# Fitting a nanobody to a helix and strand on Apre_1291

The site on UPF0102 protein Apre_1291, from the Terrabacteria group, poses a mixed chemical problem. A helix and a neighbouring strand present isoleucine, leucine and methionine side chains among glutamines, with a largely polar loop between them. A binder has to cover the nonpolar surface while giving hydrogen-bond partners to any polar groups it takes out of water.

Target sequence: MTYKKEFGDYGENLVEGYLKDKSYEILARNYRKPFGEIDIVAKLSDMIVFVEVKTRKNANFASPAEAVTPSKQRKVIQASQAFLIENNMTDMLMRFDVAEVIADKGEINYIENAF

Starting nanobody: QVQLQESGGGLVQAGGSLRLSCAASGYTGYILIGAWYRQAPGKEREFVAAISTVGLTKYADSVKGRFTISRDNAKNTVYLQMNSLKPEDTAVYYCAALAFFRGPFENYWGQGTQVTVSS

All structures and binding outcomes here come from computation, not measurement. Residues are numbered sequentially along each chain, without an antibody numbering scheme. Target residues are always labelled as such, and the rest belong to the nanobody.

At the start, CDR1 and CDR2 lie against the helix, with L32, I33, S52 and T53 gathered around target Q81. In CDR3, F105 makes a backbone hydrogen bond with target M94 on the strand, and N107 bonds to the backbone of target T90, D91 and M92. Each round applies one or two swaps to the working design, the best one so far, and is compared with it.

## Round 1: V54I

V54I in CDR2 leaves predicted binding essentially unchanged. Valine only grazes target Q78, while the longer isoleucine rests against both target Q78 and F35. The added contact brings no clear benefit, so V54 stays.

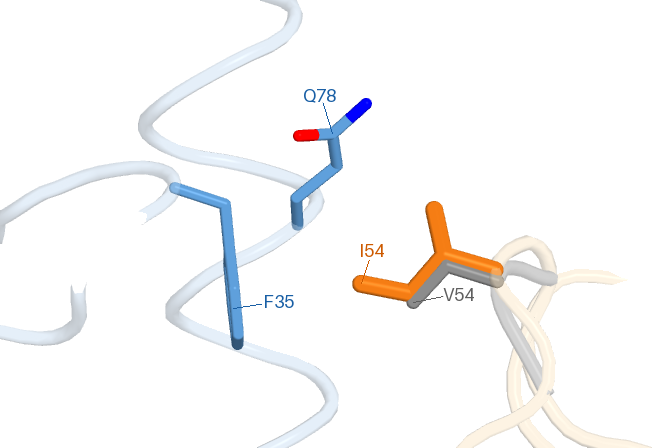
V54I beside target F35 and Q78, with the old side chain in gray, the new one in orange and target residues in blue. Here and below, any dashes link polar atoms that lie close in one sampled model; the text follows the consensus of the predictions, so the two can differ.

## Round 2: A50E and P104V

Pairing A50E in CDR2 with P104V in CDR3 ranks far worse, and both are dropped. A50 sits just within reach of target I85 and T90, and P104 lies against target M47. The variant has no reliable modelled pose. Forcing a carboxylate beside target I85 is a plausible cost, but the swaps are not tested separately.

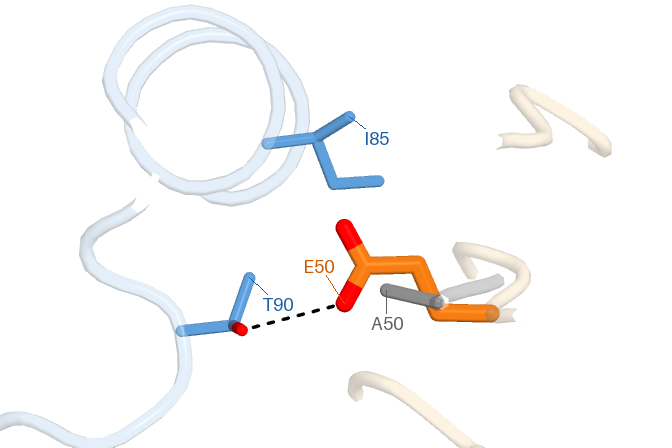
A50E near target I85 and T90.

## Round 3: P104I

P104I alone gives a predicted gain and enters the working design. The contacts do not explain it. Proline's packing on target M47 gives way to a faint touch on target N113, F105 loses its backbone bond to target M94, and E106 leaves target L93. Removing the proline ring may let CDR3 settle differently.

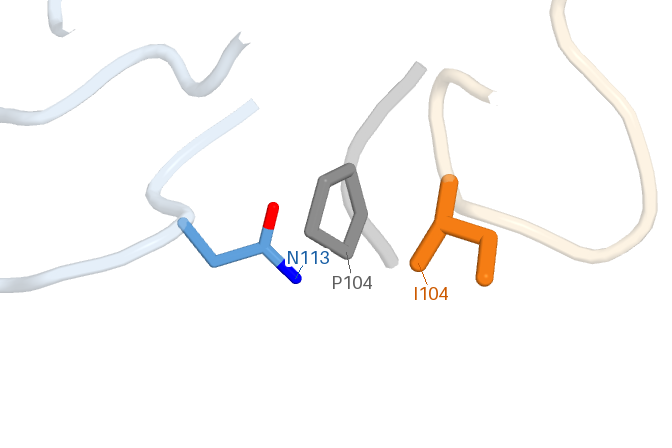
P104I near target N113, with the old binder superimposed on the new pose.

## Round 4: L32Q and T53N

With L32Q in CDR1 and T53N in CDR2, predicted binding is sharply reduced. In the working design, L32 covers target I77 and Q81, while T53 packs against that same glutamine and hydrogen-bonds to it. The variant cannot be placed with confidence and is discarded. Two new amides may disrupt the fit around target Q81, though either could be responsible.

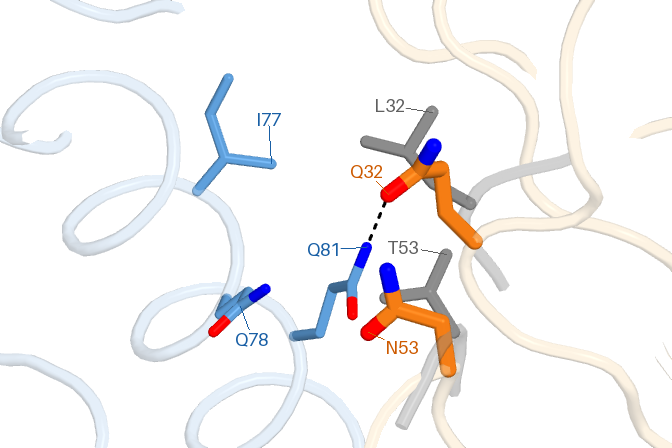
L32Q and T53N around target I77, Q78 and Q81.

## Round 5: L32S

L32S by itself produces a large predicted loss, so leucine stays. Serine forms a hydrogen bond to target Q81 but gives up leucine's packing on target I77 and Q81. The likely lesson is that nonpolar coverage of this part of the helix is worth more than a hydrogen bond that water could also supply.

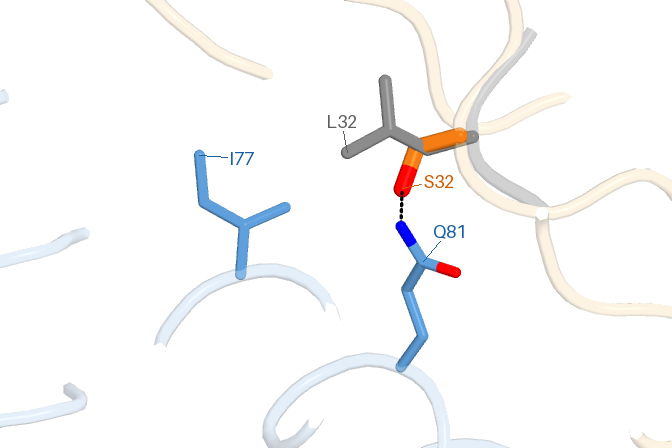
L32S beside target I77 and Q81.

## Round 6: S52K and K58V

The CDR2 swaps S52K and K58V rank far worse together and are not kept. S52 fits against target Q81, while K58 lies along target I85 and hydrogen-bonds to target N88 and the backbone of target E86. No dependable pose emerges for the variant. Lysine may be too large at 52, and valine has neither the reach nor the amine to replace K58.

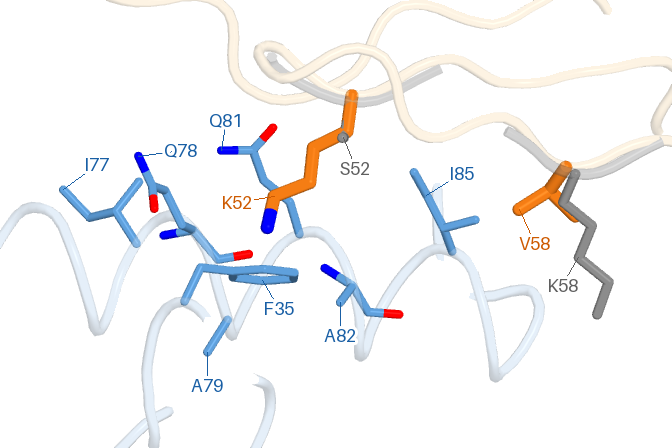
S52K and K58V overlaid on the earlier design's pose, near target residues including F35, Q81 and I85.

## Round 7: I33L and L98M

Predicted binding improves with I33L in CDR1 and L98M in CDR3, and both are carried forward. Their partners stay the same: target Q81, L84, I85 and T90 for position 33, and target M94 for position 98.

Elsewhere, framework Y37 gains a bond to the backbone of target D91 and V54 reaches target F35, while L32 stops packing on target Q81 and N107 on target D91. A better match of hydrophobic shapes is a reasonable inference, with the credit belonging to the pair.

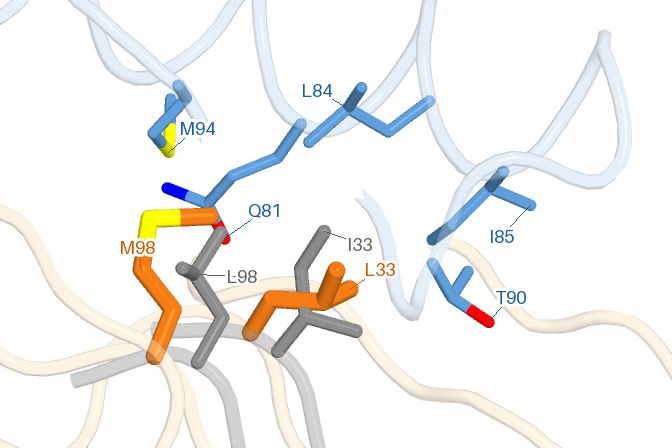
I33L and L98M against target Q81, L84, I85, T90 and M94.

## Round 8: V54I and F101I

Combining V54I with F101I in CDR3 has a roughly neutral predicted effect, and neither is adopted. Position 54 meets target F35 and Q78 with either side chain, and position 101 has no lasting contact. I104 gains target M47 and L93, and F105 recovers its backbone bond to target M94. Against that, F105 leaves target I77 and N107 loses its bond to target M92, so the changes may cancel.

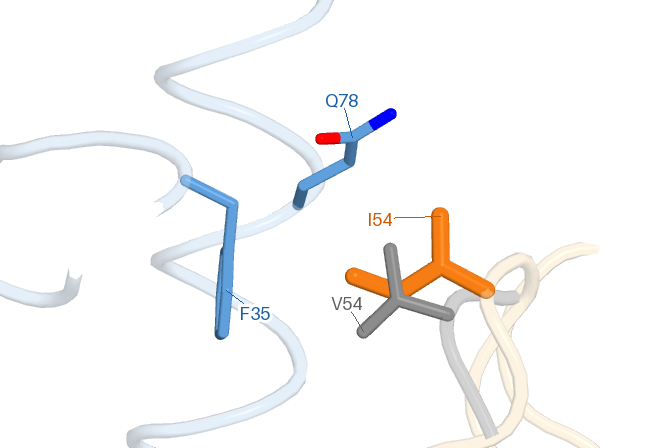
V54I next to target F35 and Q78.

## Round 9: V54I and F100L

V54I with F100L in CDR3 ranks better, and the working design takes both. I54 keeps valine's partners, target F35 and Q78, and position 100 has no persistent target contact before or after. K58 gains a bond to the backbone of target I85, M98 reaches target L84 and I104 meets target M47. F105 loses target I77, and N107 its bond to target M92.

Since V54I has been neutral before, F100L may help indirectly through loop shape, but it is never tested alone.

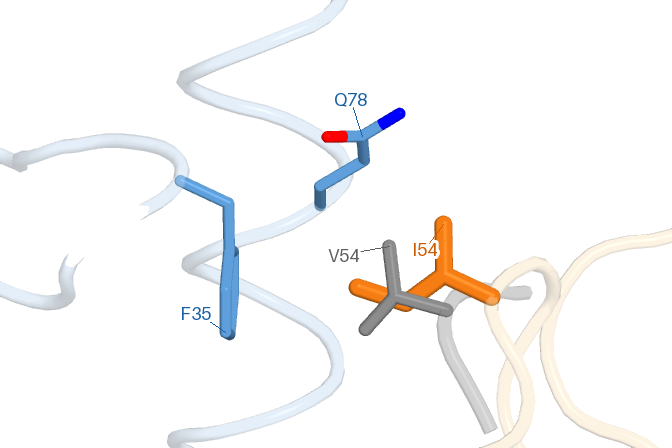
V54I with target F35 and Q78.

## Round 10: L32S and N107P

The variant carrying L32S and N107P is predicted to bind more weakly and is set aside. Position 32 shifts from target I77 to target Q81. Proline replaces N107's hydrogen bond to the backbone of target T90 with packing on target D91, M92 and L93. Y30 and A50 pick up contacts, but M98 loses target L84 and I104 loses target M47. Round 5 makes L32S the likelier cause.

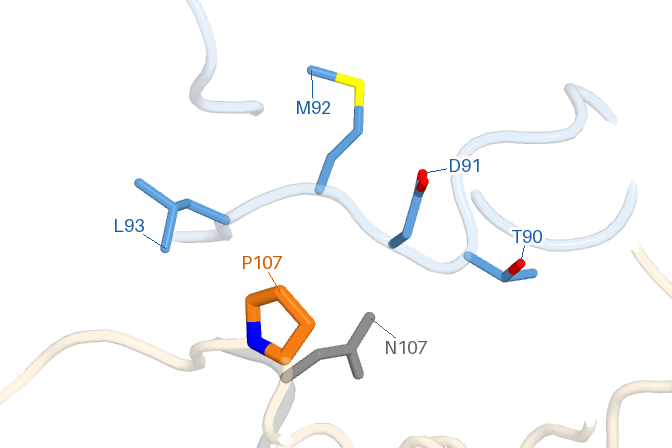
N107P along target T90, D91, M92 and L93.

## Round 11: E106Y and N107P

E106Y with N107P ranks about level with the working design, which stays as it is. Tyrosine lies on target L93 as glutamate does, and proline again trades a hydrogen bond for packing on target D91, M92 and L93. A50 gains target T90 and W109 gains target D91, while M98 loses target L84. This end of CDR3 seems tolerant, which further implicates L32S in round 10.

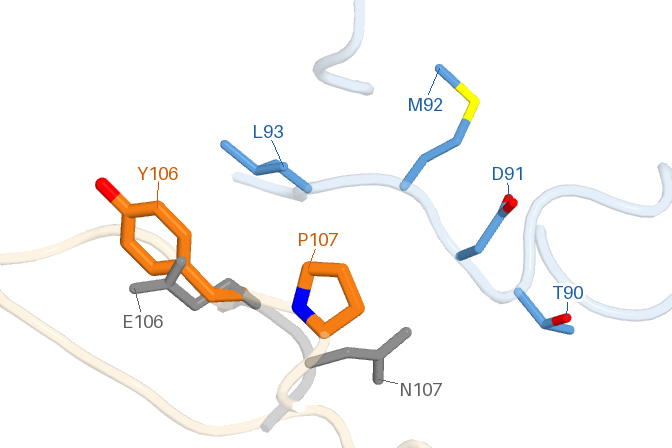
E106Y and N107P beside target T90, D91, M92 and L93.

## Round 12: G29F and T53S

The predicted effect of G29F in CDR1 plus T53S is negative, so neither is kept. Position 29 has no stable target contact in either form. S53 preserves the hydrogen bonds to target Q81 but loses threonine's packing there. Despite new contacts from Y37, K58 and F105, CDR3 gives up I104's packing on target M47 and L93 and F105's backbone bond to target M94.

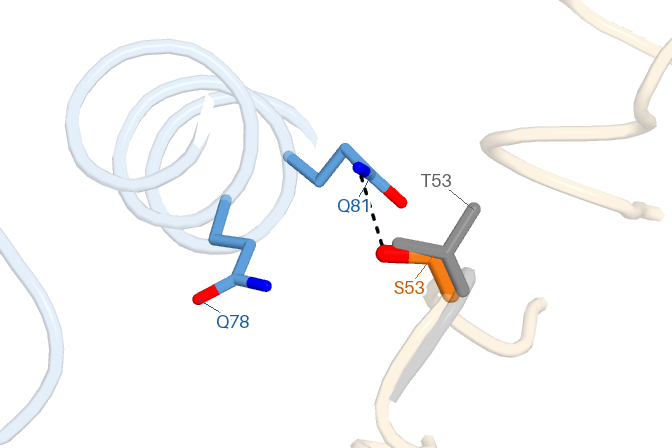
T53S near target Q78 and Q81.

## Round 13: L32N and T57A

L32N together with T57A in CDR2 reduces predicted binding and is dropped. Asparagine only brushes target I77 and Q81, where leucine sits firmly on the former, and alanine loses T57's marginal touch on target I85. N107 gains a bond, but L56, K58 and I104 each lose contact with a partner. The result fits a preference for a hydrophobe at 32, although T57A may contribute.

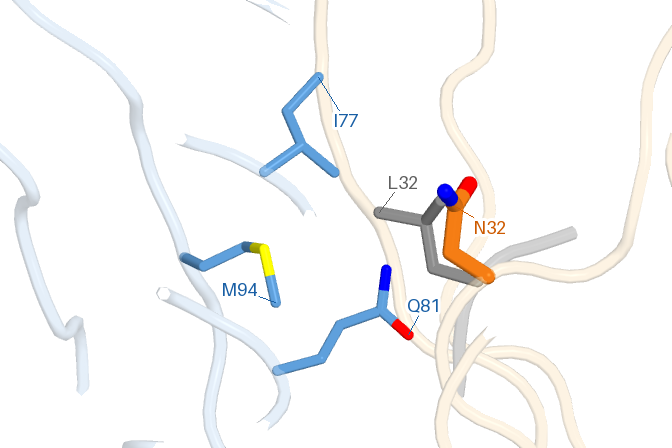
L32N near target I77, Q81 and M94.

## Round 14: T53S

On its own, T53S ranks worse, so the loss in round 12 does not require G29F. Serine again holds the hydrogen bonds to target Q81 without the packing. N107 gains bonds to the backbone of target D91 and M92, but the same I104 and F105 contacts disappear. In this design, threonine's methyl group may help hold a pose that seats CDR3, and T53 stays.

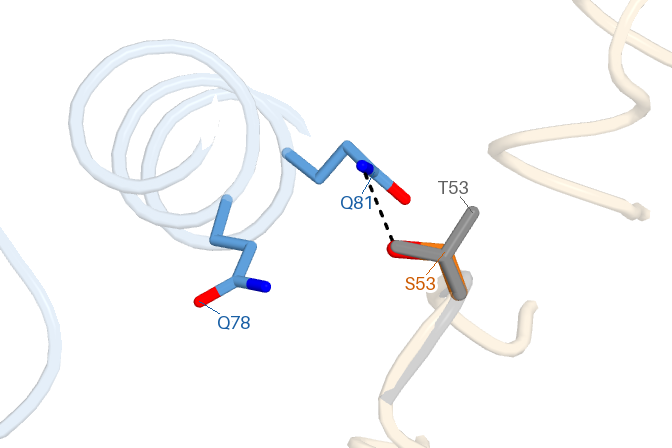
T53S beside target Q78 and Q81.

## Round 15: A50V and E106Q

With A50V and E106Q, the nanobody is predicted to bind more tightly, and both swaps join the working design. Alanine hardly reaches target T90, whereas valine packs against target I85 and T90. Glutamine keeps the contact with target L93 while removing a negative charge. Filling a small gap at 50 is the more visible explanation, but the charge change could also matter.

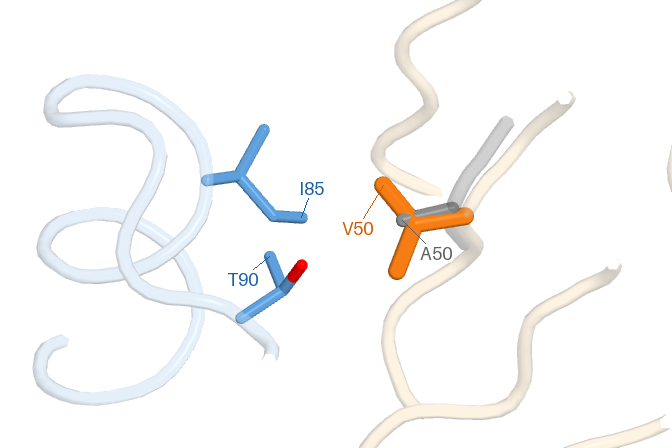
A50V against target I85 and T90.

## Round 16: T53S

Applied to the updated working design, T53S leaves predicted binding about the same and is not adopted. Serine still hydrogen-bonds to target Q81 without packing on it, and Q106 loses target L93. This time the I104 and F105 contacts survive, suggesting that the methyl group's value depends on how well the rest of the interface holds the pose.

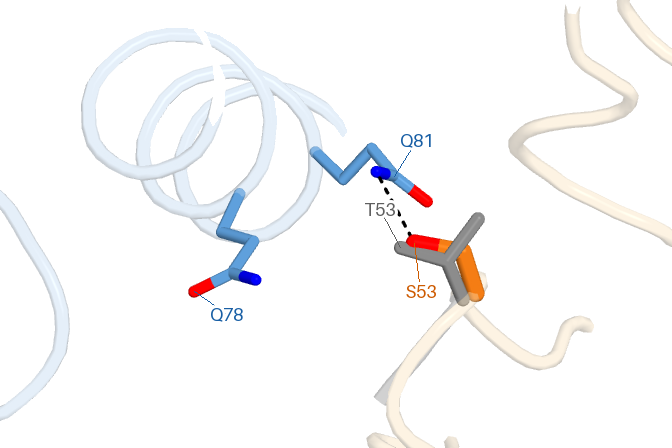
T53S with target Q78 and Q81.

## Round 17: S52H and G103D

A large predicted loss follows S52H with G103D in CDR3, and both are discarded. S52 sits against target Q81, and G103 skims target R95 and N113. The variant's pose is too uncertain to read contacts from. As in round 6, a bulky residue at 52 may crowd the helix, though replacing a flexible glycine could also strain CDR3.

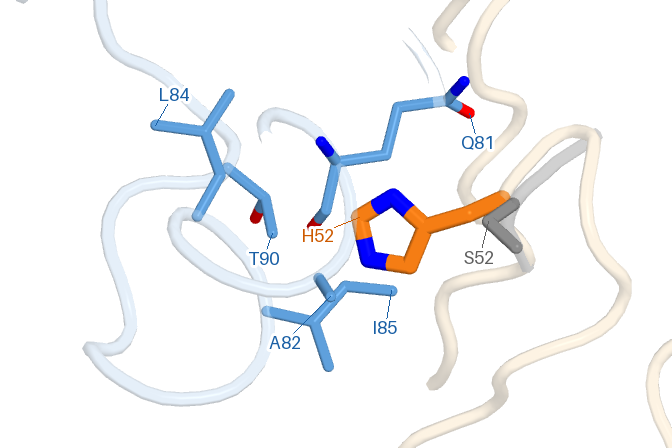
S52H overlaid on the earlier design's pose, with target Q81, A82, L84, I85 and T90.

## Round 18: G29F and V50A

G29F combined with the reversion V50A ranks far worse, so G29 and V50 remain. F29 again finds no steady partner, and alanine reduces valine's packing on target I85 and T90 to a light touch. N107 gains backbone partners, but L32 loses target Q81 and I104 loses target M47 and L93. This supports a space-filling role for V50, without excluding a cost from G29F.

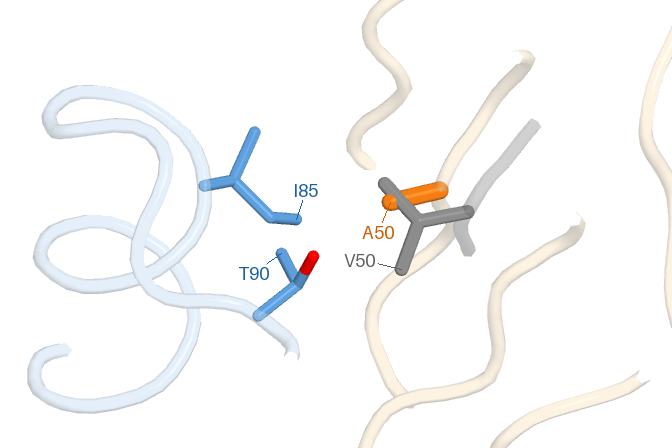
V50A beside target I85 and T90.

## Round 19: T53V and N107D

For T53V with N107D, the predicted effect is strongly negative, and the pair is rejected. There is no trustworthy pose, so any explanation rests on the old contacts. Valine has threonine's shape but no hydroxyl to offer target Q81. Aspartate's side chain cannot donate a hydrogen bond to the backbone of target T90 as asparagine's can, and it brings negative charge near target D91. Either swap could account for the loss.

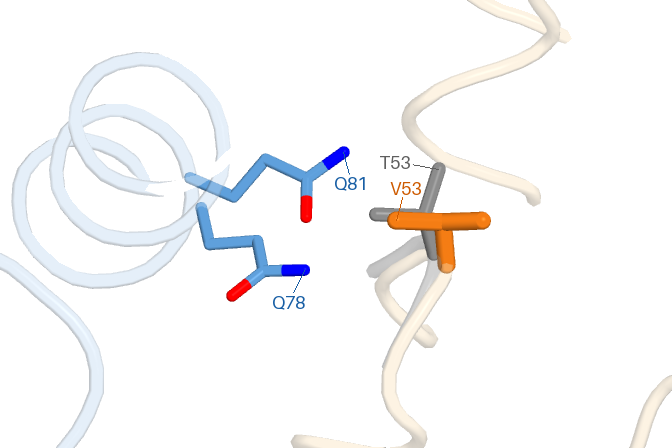
T53V near target Q78 and Q81.

## The resulting design

The best design overall is the one from round 15, carrying I33L, A50V, V54I, L98M, F100L, P104I and E106Q. It ranks far better than the starting nanobody, and its interface is predicted with confidence.

Final sequence: QVQLQESGGGLVQAGGSLRLSCAASGYTGYILLGAWYRQAPGKEREFVAVISTIGLTKYADSVKGRFTISRDNAKNTVYLQMNSLKPEDTAVYYCAAMALFRGIFQNYWGQGTQVTVSS

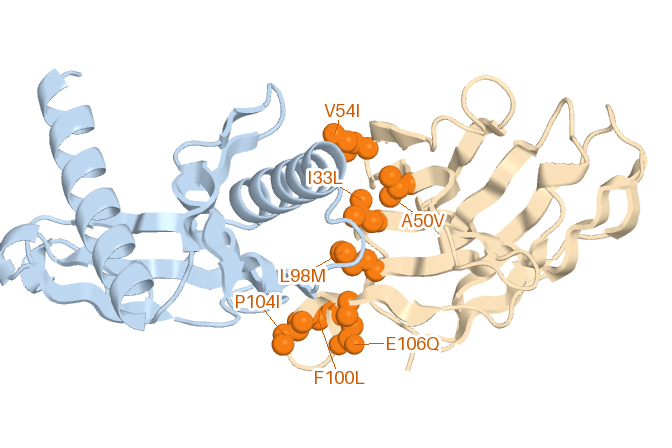
The whole final complex, with the target in pale blue, the binder in pale orange and side chains that differ from the start as orange spheres.

## What this target wants from a binder

Along the helix, the predictions favor medium-sized hydrophobic side chains. L32 covers target I77, Q81 and M94, L33 and V50 share target I85 and T90, and M98 bridges target L84 and M94. The evidence is most direct for L32, since the other three arrive in paired swaps. I54 and L56 extend the coverage to target F35, although valine also serves at 54.

Around target Q81, the favored arrangement is a small residue at 52 and a hydroxyl at 53, where threonine is more dependable than serine. K58 suits the end of the helix, with its hydrocarbon stem on target I85 and its amine at target N88.

On the strand side, the predictions favor isoleucine at 104, which ends up on target M47 and L93. Beside it, F105 pairs with the backbone of target M94 and packs on target M94 and F96. Positions 106 and 107 appear more permissive.

The predictions disfavor polar replacements for L32. With less certainty, because the evidence comes from paired swaps, they also argue against charge or too little bulk at 50, large residues at 52, and removing the hydroxyl at 53.